The starting design is a 67-residue helical minibinder that lays its second and third helices against an Mce protein from Mycobacteriaceae. The second helix runs along a helical stretch of the target, while the third reaches between that stretch and the neighbouring strands.

Target sequence: MIVALLAVIGVEGWFVYQRHVVDTAAAEALDAAKEFTVTLANVDPERIDQTFTDVLDGSTGTFHDLYSQSSEQLREALIANEAAAHGTVIDAAVKSASKDRVEVMLFVDQSVRNNKLPQVQLDRSRIVLTMEKVDGRWLASDVEHP

Starting binder: DEEDEERTEELKELLEEALDEVEEDGSDEEDIEEFLELFSAFVKQSGNIREVFRTFYAFLSVFSRNR

Predicted structure:
Amino acid sequence: MIVALLAVIGVEGWFVYQRHVVDTAAAEALDAAKEFTVTLANVDPERIDQTFTDVLDGSTGTFHDLYSQSSEQLREALIANEAAAHGTVIDAAVKSASKDRVEVMLFVDQSVRNNKLPQVQLDRSRIVLTMEKVDGRWLASDVEHP
Amino acid sequence: DEEDEERTEELKELLEEALDEVEEDGSDEEDIEEFLELFSAFVKQSGNIREVFRTFYAFLSVFSRNR
């Protein structure tokens, strides 16, 4: 009787702990995803190199490698056009979560302009970010544009 | 100029075809480099910064998922 009761308490405690771990991961990853998305979608022409550094610092895996490999072409485009972008996250939701991997769906507004054209252009998109926990930090490893 | 706009549209179609091929067949390092050369040409020809951003984000999405 007593041994069986302690086993049930132990199992219940383990499940509560595991749920807490995943819920914490989801909340932390959601916040990190919003921050990374704002970093990715905001371009200040006077601080383009800082933007690239911040995106690389917030990313890992295939996304990091692709962004690093291709950022010079993007830099050339942004400088040549004197481009600026302002992005905001309209809404975000956790699509799936585990202790070290969380998928976040984000709705993003980005307004884009350059000095050659006076009109601001608005672009609205939905993305899915895969966030992975690496050495205590939540980093973006994949961007899916459905 | 109609000729410049037509060349821009042609480069955009080539970029879209490259993305479709990667979605079907996957990609390697040579495919990444070839895409970035086309992207560089598109950037130099196009003054449409919205299209530049859209093309770049599509590249990140498609190549990331199909290595």
């Amino acid at each position: 009787m007593i041994v069986a009761l302690l086993a049930v308490i132990g199992v219940e405690g383990w499940f509560v702990y595991q749920r807490h771990v995943v819920d914490t991961a989801a909340a932390e990853a959601l916040d990190a995803a919003k921050e990374f998305t704002v970093t990715l979608a905001n371009v200040d022409p006077e601080r383009i190199d800082q933007t690239f550094t911040d995106v690389l610092d917030g990313s890992t895996g295939t996304f990091h490698d692709l962004y690093s490999q291709s950022s010079e072409q993007l830099r050339e485009a942004l400088i040549a056009n004197e481009a600026a972008a302002h992005g905001t996250v309209i809404d975000a939701a956790v699509k799936s979560a585990s202790k070290d991997r969380v998928e976040v769906m984000l709705f993003v507004d980005q307004s884009v302009r350059n000095n050659k054209l006076p009109q601001v252009q608005l672009d609205r998109s939905r993305i899915v970010l895969t966030m992975e926990k690496v050495d205590g930090r939540w980093l973006a490893s994949d961007v899916e544009h459905p | 100029d109609e000729e410049d706009e037509e060349r821009t549209e042609e480069l955009k179609e080539l970029l879209e075809e490259a993305l479709d091929e990667v979605e079907e067949d996957g990609s390697d390092e040579e495919d990444i480099e070839e895409f970035l050369e086309l992207f560089s040409a598109f950037v130099k020809q196009s003054g449409n910064i919205r299209e530049v951003f859209r093309t770049f984000y599509a590249f990140l999405s498609v190549f990331s998922r199909n290595r």

Every structure and binding outcome here comes from prediction, and nothing has been measured.

The binder's third helix supplies most of the nonpolar contact, through Ile49, Phe53, Phe56, Phe59 and Leu60. Polar links lie around this core: binder Glu29 hydrogen bonds to target Gln69, and binder Arg54 forms a salt bridge with target Asp123.

The first design changes phenylalanine 53 to valine, and computed binding goes down. The ring had been sitting among target Val43, Leu78, Ala85 and Val112, whereas valine makes no lasting contact. The binder's Arg50, Arg54 and Tyr57 also give up some interactions. Valine is just as nonpolar in character, so the likely problem is that it cannot reach into the pocket.

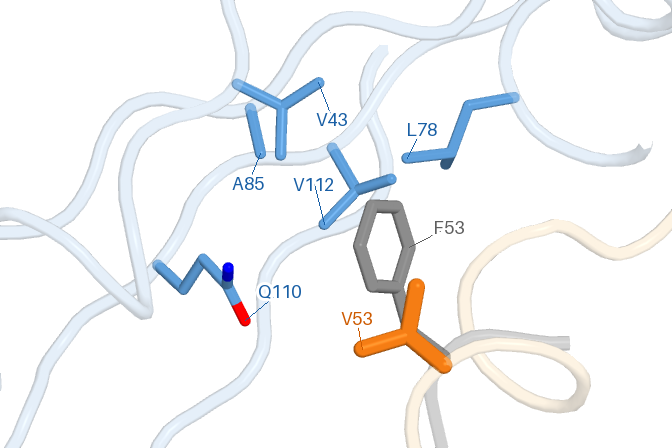
Phenylalanine 53 to valine, with the old side chain in gray, the new one in orange, and target residues including Val43, Leu78 and Val112 in blue. Here and below, any dashes link polar atoms that lie close in one sampled model; only those that persist from model to model count as bonds in the text.

The next design combines glutamate 29 to aspartate, phenylalanine 39 to tyrosine and leucine 60 to alanine. Computed binding drops sharply. The shorter Asp29 loses the hydrogen bond to target Gln69, and Tyr39 only grazes target Leu74 where phenylalanine rested on target Gln73. Ala60 keeps target Phe63 but lets go of Leu66 and Tyr67. Each edit removes something, so the blame cannot be assigned to one.

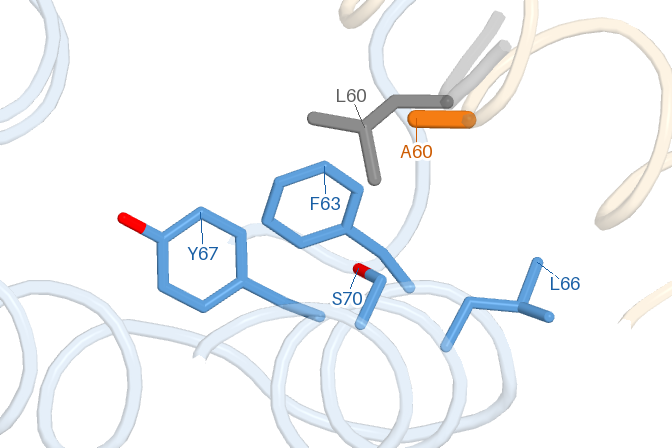
Leucine 60 to alanine, beside target Phe63, Leu66, Tyr67 and Ser70.

With tyrosine 57 to leucine, serine 64 to leucine and arginine 67 to glutamine, computed binding goes up. Leu57 gives up the tyrosine's hydrogen bonds to target Gln110 and the Leu40 backbone, settling against target Ile127 and His145. Leu64 trades a hydrogen bond to target Asp142 for a broad fit against Thr62, Phe63, Leu66 and Asp142. Gln67 merely brushes target Thr62. Added nonpolar burial may outweigh the lost hydrogen bonds, though no edit is isolated. All three carry forward into the running best.

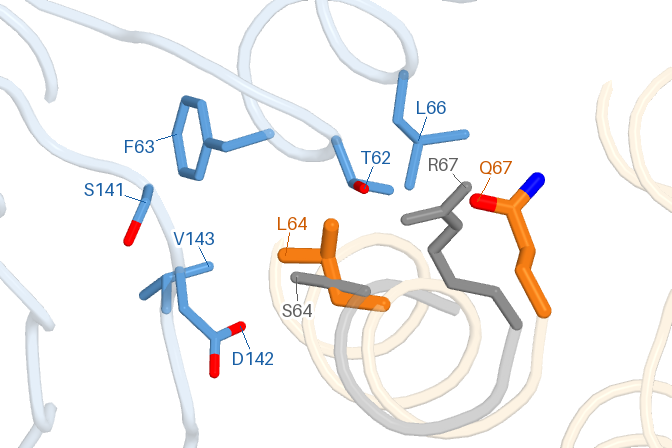
Serine 64 to leucine and arginine 67 to glutamine, near target Thr62, Phe63, Leu66 and Asp142.

Changing the binder's valine 43 to glycine raises computed binding again. Valine leaned on target Ala77; with the side chain gone, the binder's backbone hydrogen bonds to target Asn81. Binder Ser40 now meets target Gln73 and hydrogen bonds to Glu76, and binder Lys44 also reaches that glutamate. Glycine usually costs helix stability, but here it seems to let the two helices draw closer. This edit joins the running best.

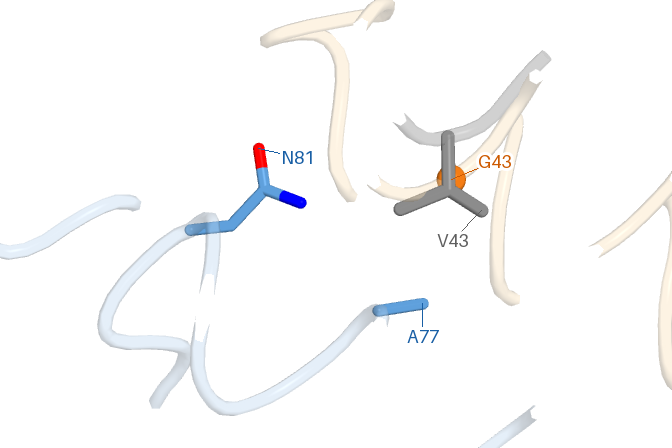
Valine 43 to glycine, facing target Ala77 and Asn81.

Glutamate 29 to arginine, arginine 54 to tyrosine and phenylalanine 59 to tyrosine come next, and computed binding falls steeply. The binder can no longer be placed reliably, so only the old contacts can guide us. The edits reverse the charge beside target Gln69, remove the partner of target Asp123, and add a hydroxyl to the ring lying on target Leu66 and Ser70. Any of these could matter.

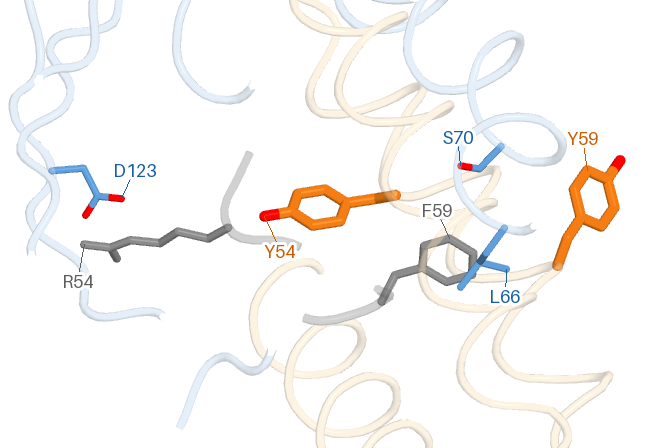
Phenylalanine 59 to tyrosine and arginine 54 to tyrosine, overlaid on the earlier pose with target Leu66, Ser70 and Asp123.

Phenylalanine 39 to leucine, on its own, sends computed binding far down. The ring covered target Gln73 and Leu74, and leucine holds neither. Nearby, binder Ser40 switches its hydrogen bonding from target Glu76 to Gln73, and binder Lys44 leaves target Ala80. The ring's reach and flat face probably help seat this part of the second helix.

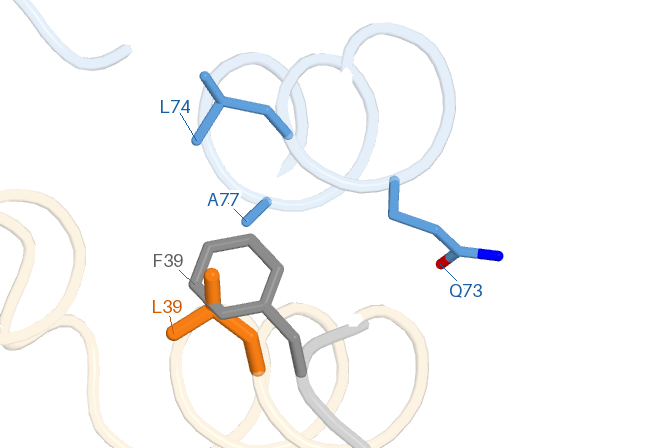
Phenylalanine 39 to leucine, next to target Gln73, Leu74 and Ala77.

Alanine 41 to glutamate leaves computed binding about level, and the running best stands. Neither side chain engages the target, so the new charge presumably faces solvent.

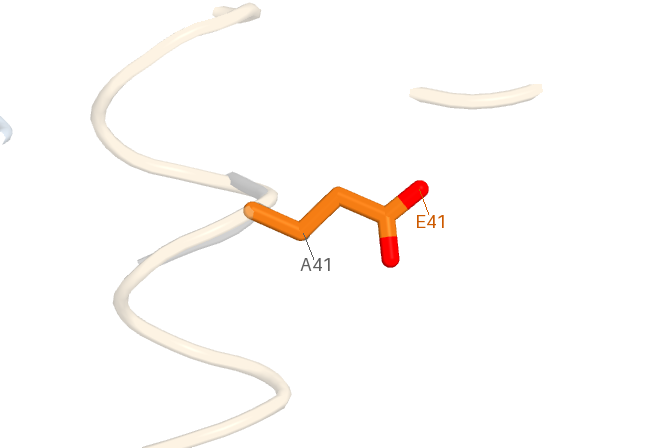
Alanine 41 to glutamate, with no target residue near enough to show.

After valine 52 to isoleucine, computed binding is much the same. The extra carbon turns a glancing touch on target Ala77 into proper contact, and binder Leu57 picks up target Val143. The added contact brings no clear predicted benefit, and the edit is not kept.

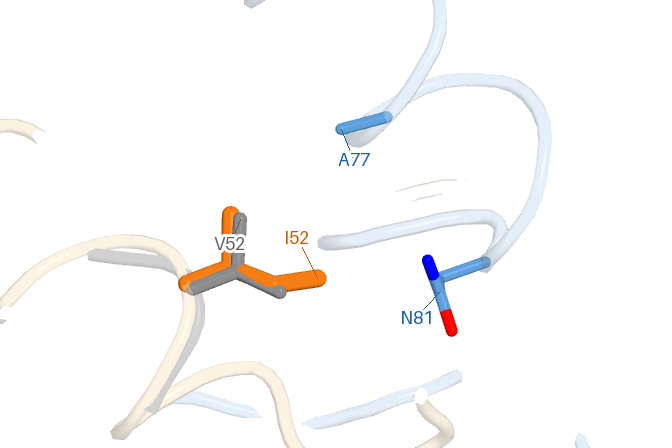
Valine 52 to isoleucine, near target Ala77 and Asn81.

A design carrying glutamate 33 to tyrosine, phenylalanine 53 to proline and phenylalanine 56 to alanine shows a large fall in computed binding. No dependable arrangement of the complex emerges. Binder Glu33 only skimmed target Gln69, but Phe53 filled its pocket and Phe56 lay against target Tyr67, Ser70 and Leu74. Losing both rings, with a proline that may kink the helix, is a plausible cause.

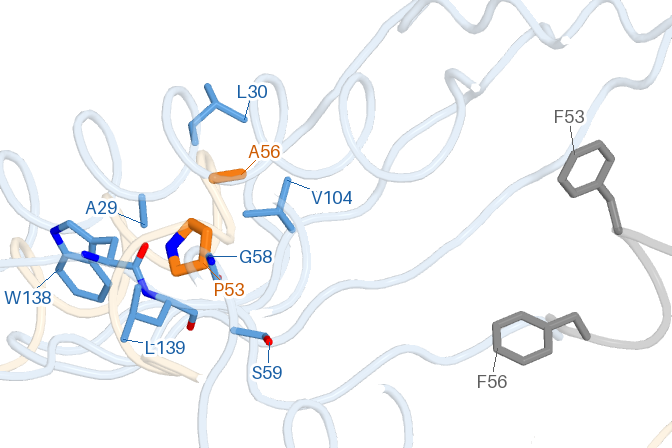
Phenylalanine 53 to proline and phenylalanine 56 to alanine, overlaid on the earlier pose, with target residues including Leu30, Val104 and Trp138.

For serine 40 to valine, phenylalanine 53 to tyrosine and leucine 60 to phenylalanine together, computed binding goes down. Val40 touches target Gln73 and Glu76 but has no hydroxyl to offer, and binder Lys44 loses its salt bridge to that glutamate. Tyr53 leaves the nonpolar pocket contacts for target Gln110 and a hydrogen bond to the target's Leu40 backbone. Phe60 keeps the leucine's partners and adds target Tyr67. The pocket may prefer a ring without a polar tip, but these effects cannot be separated.

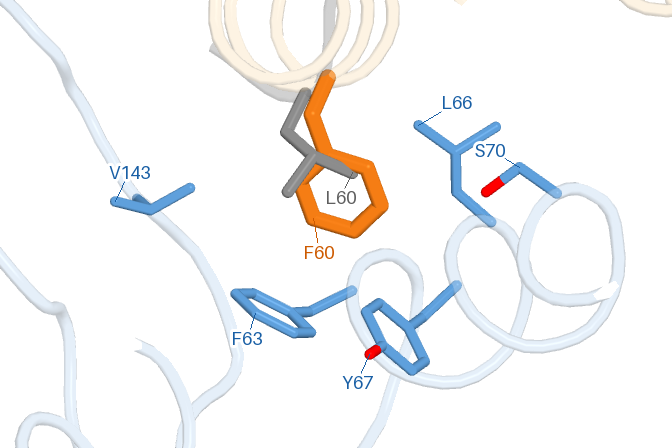
Leucine 60 to phenylalanine, among target Phe63, Leu66, Tyr67 and Val143.

The following design takes glycine 43 to tyrosine, glycine 47 to histidine and arginine 54 to lysine. Computed binding plunges, and the binder's position becomes uncertain. Both glycines offered backbone hydrogen bonds to target Asn81, and bulky rings could prevent so close an approach. Lysine keeps the charge that paired with target Asp123, though with different reach, and its share in the result is unknown.

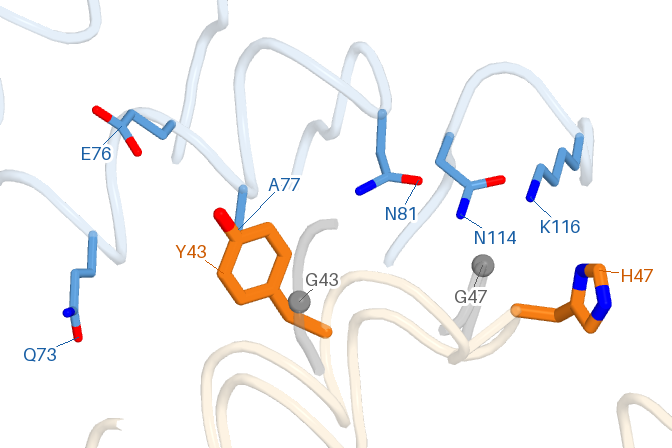
Glycine 43 to tyrosine and glycine 47 to histidine, near target Glu76, Ala77 and Asn81.

Glutamine 67 to tyrosine, at the binder's C-terminus, lowers computed binding. Both side chains just graze target Thr62. Binder Leu60 loses target Phe63, while binder Leu57 and Leu64 gain target Val143. This hints at a shift of the helix end, but the contacts do not really explain the decline.

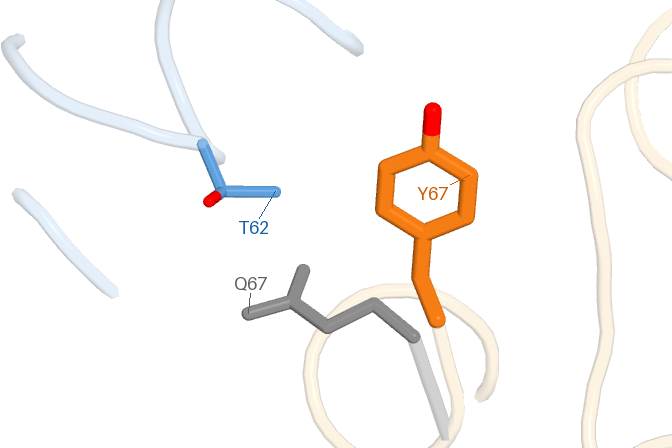
Glutamine 67 to tyrosine, beside target Thr62.

When glutamate 33 to serine, lysine 44 to arginine and leucine 60 to tyrosine are combined, computed binding goes down a long way. Ser33 is out of touch with the target, and Arg44 hovers near target Glu76 and Ala80 without the lysine's salt bridge. Tyr60 gains target Tyr67 and a hydrogen bond to Ser70, but loses Val143. Binder Ile32 and Leu36 leave target Gln69, and binder Phe56 leaves Tyr67. The larger ring may displace its neighbours, although the lost salt bridge is also a suspect.

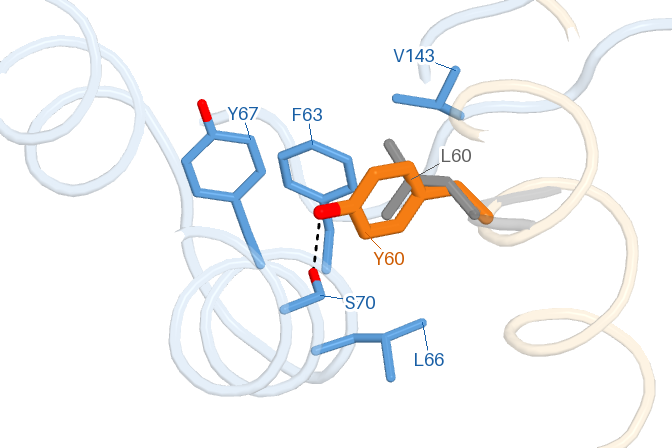
Leucine 60 to tyrosine, with target Phe63, Leu66, Tyr67, Ser70 and Val143.

Serine 40 to alanine makes little difference to computed binding and is not carried forward. Alanine still meets target Gln73, while the hydrogen bond to target Glu76 disappears. That bond appears dispensable, so the gain from Gly43 probably does not rest on it.

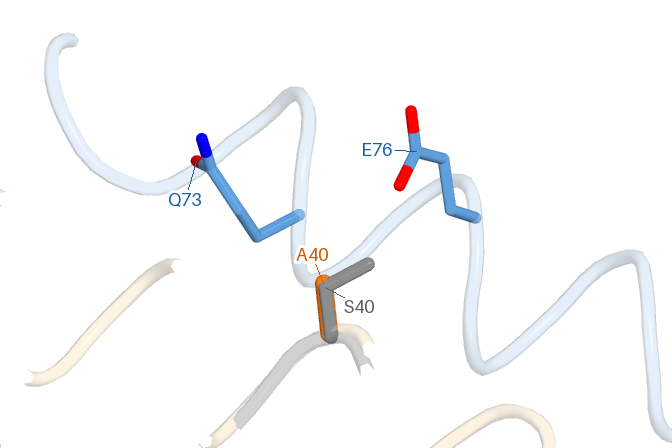
Serine 40 to alanine, facing target Gln73 and Glu76.

Computed binding holds steady with glutamate 51 to methionine. Neither residue keeps up any contact with the target. The neighbouring binder Arg50 loses its hydrogen bond to the backbone of target Leu122, apparently at little cost.

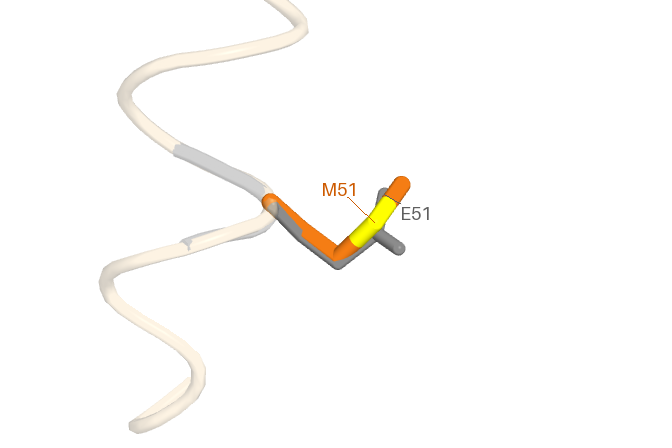
Glutamate 51 to methionine, with no target residue within drawing range.

Arginine 65 to lysine leaves computed binding essentially unchanged. In the starting design this arginine lay against target Asp142 and Glu144, but in the running best it has no persistent partner, and lysine finds none either.

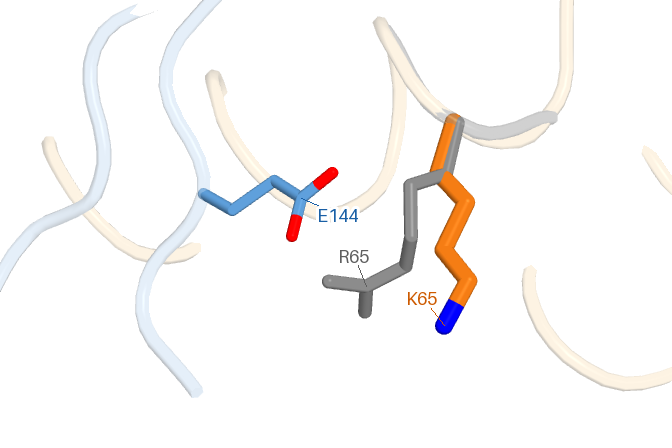
Arginine 65 to lysine, near target Glu144.

With threonine 8 to isoleucine, computed binding again stays about where it was. The position lies in the binder's first helix, away from the interface, and neither side chain reaches the target.

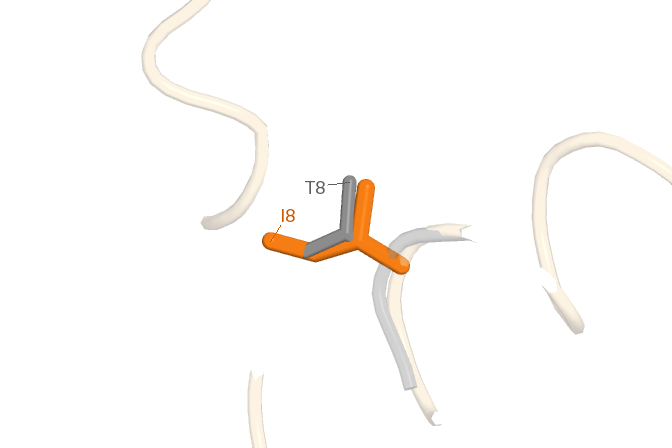
Threonine 8 to isoleucine, with no target residue close by.

Isoleucine 49 to leucine, phenylalanine 59 to lysine and leucine 64 to phenylalanine together bring computed binding down heavily. The prediction settles on no trustworthy complex. Ile49 had fitted among target Asn81, Ala83, Val112 and Arg113, and leucine branches differently. Lys59 puts a charge where a ring covered target Leu66, and Phe64 asks for more room beside target Thr62 and Phe63. The charge looks the least compatible, but that is an inference.

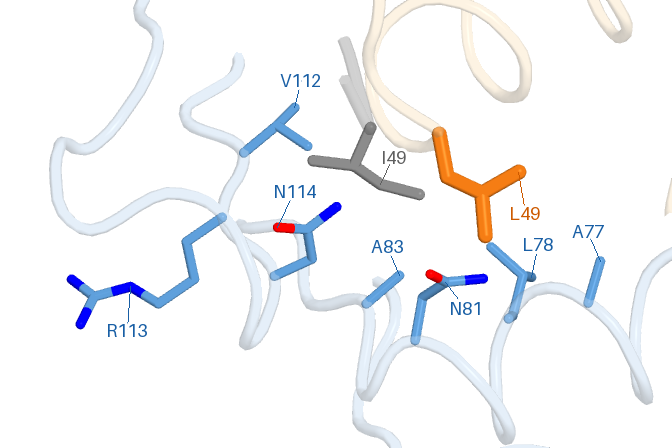
Isoleucine 49 to leucine, among target residues including Asn81, Ala83, Val112 and Arg113.

The best design overall is therefore the one carrying valine 43 to glycine, tyrosine 57 to leucine, serine 64 to leucine and arginine 67 to glutamine. Its computed binding is far above that of the start, and its interface is predicted with confidence.

Final binder: DEEDEERTEELKELLEEALDEVEEDGSDEEDIEEFLELFSAFGKQSGNIREVFRTFLAFLSVFLRNQ

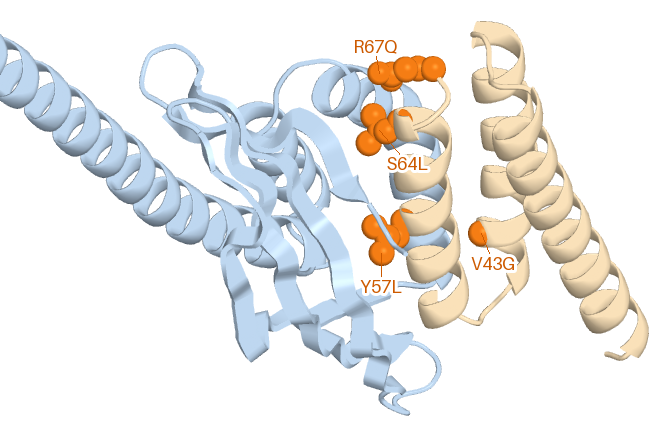
The whole final complex, with the target in pale blue, the binder in pale orange and the side chains that differ from the start as orange spheres.

The predictions favor a binder with a well-fitted nonpolar face. The clearest evidence is for binder Phe53, in the pocket of target Val43, Leu78, Ala85 and Val112, and binder Phe39, over target Gln73 and Leu74. A smaller aliphatic residue at either lowers computed binding. Binder Ile49, Phe56, Phe59 and Leu60 fill out that face, and Leu57 and Leu64 extend it toward target Ile127 and Phe63, though these were only ever changed alongside other edits.

Near target Asn81, the predictions favor close backbone approach, with glycine at binder position 43 and probably at 47. Binder Glu29, Lys44 and Arg54 provide polar partners for target Gln69, Glu76 and Asp123 and seem worth keeping, although none was tested alone. The tested swaps at binder positions 8, 40, 41, 51, 52 and 65 barely move computed binding. On the same predicted evidence, avoid shrinking the core rings, putting charge or proline into the nonpolar face, crowding the glycines, or ending the chain with tyrosine.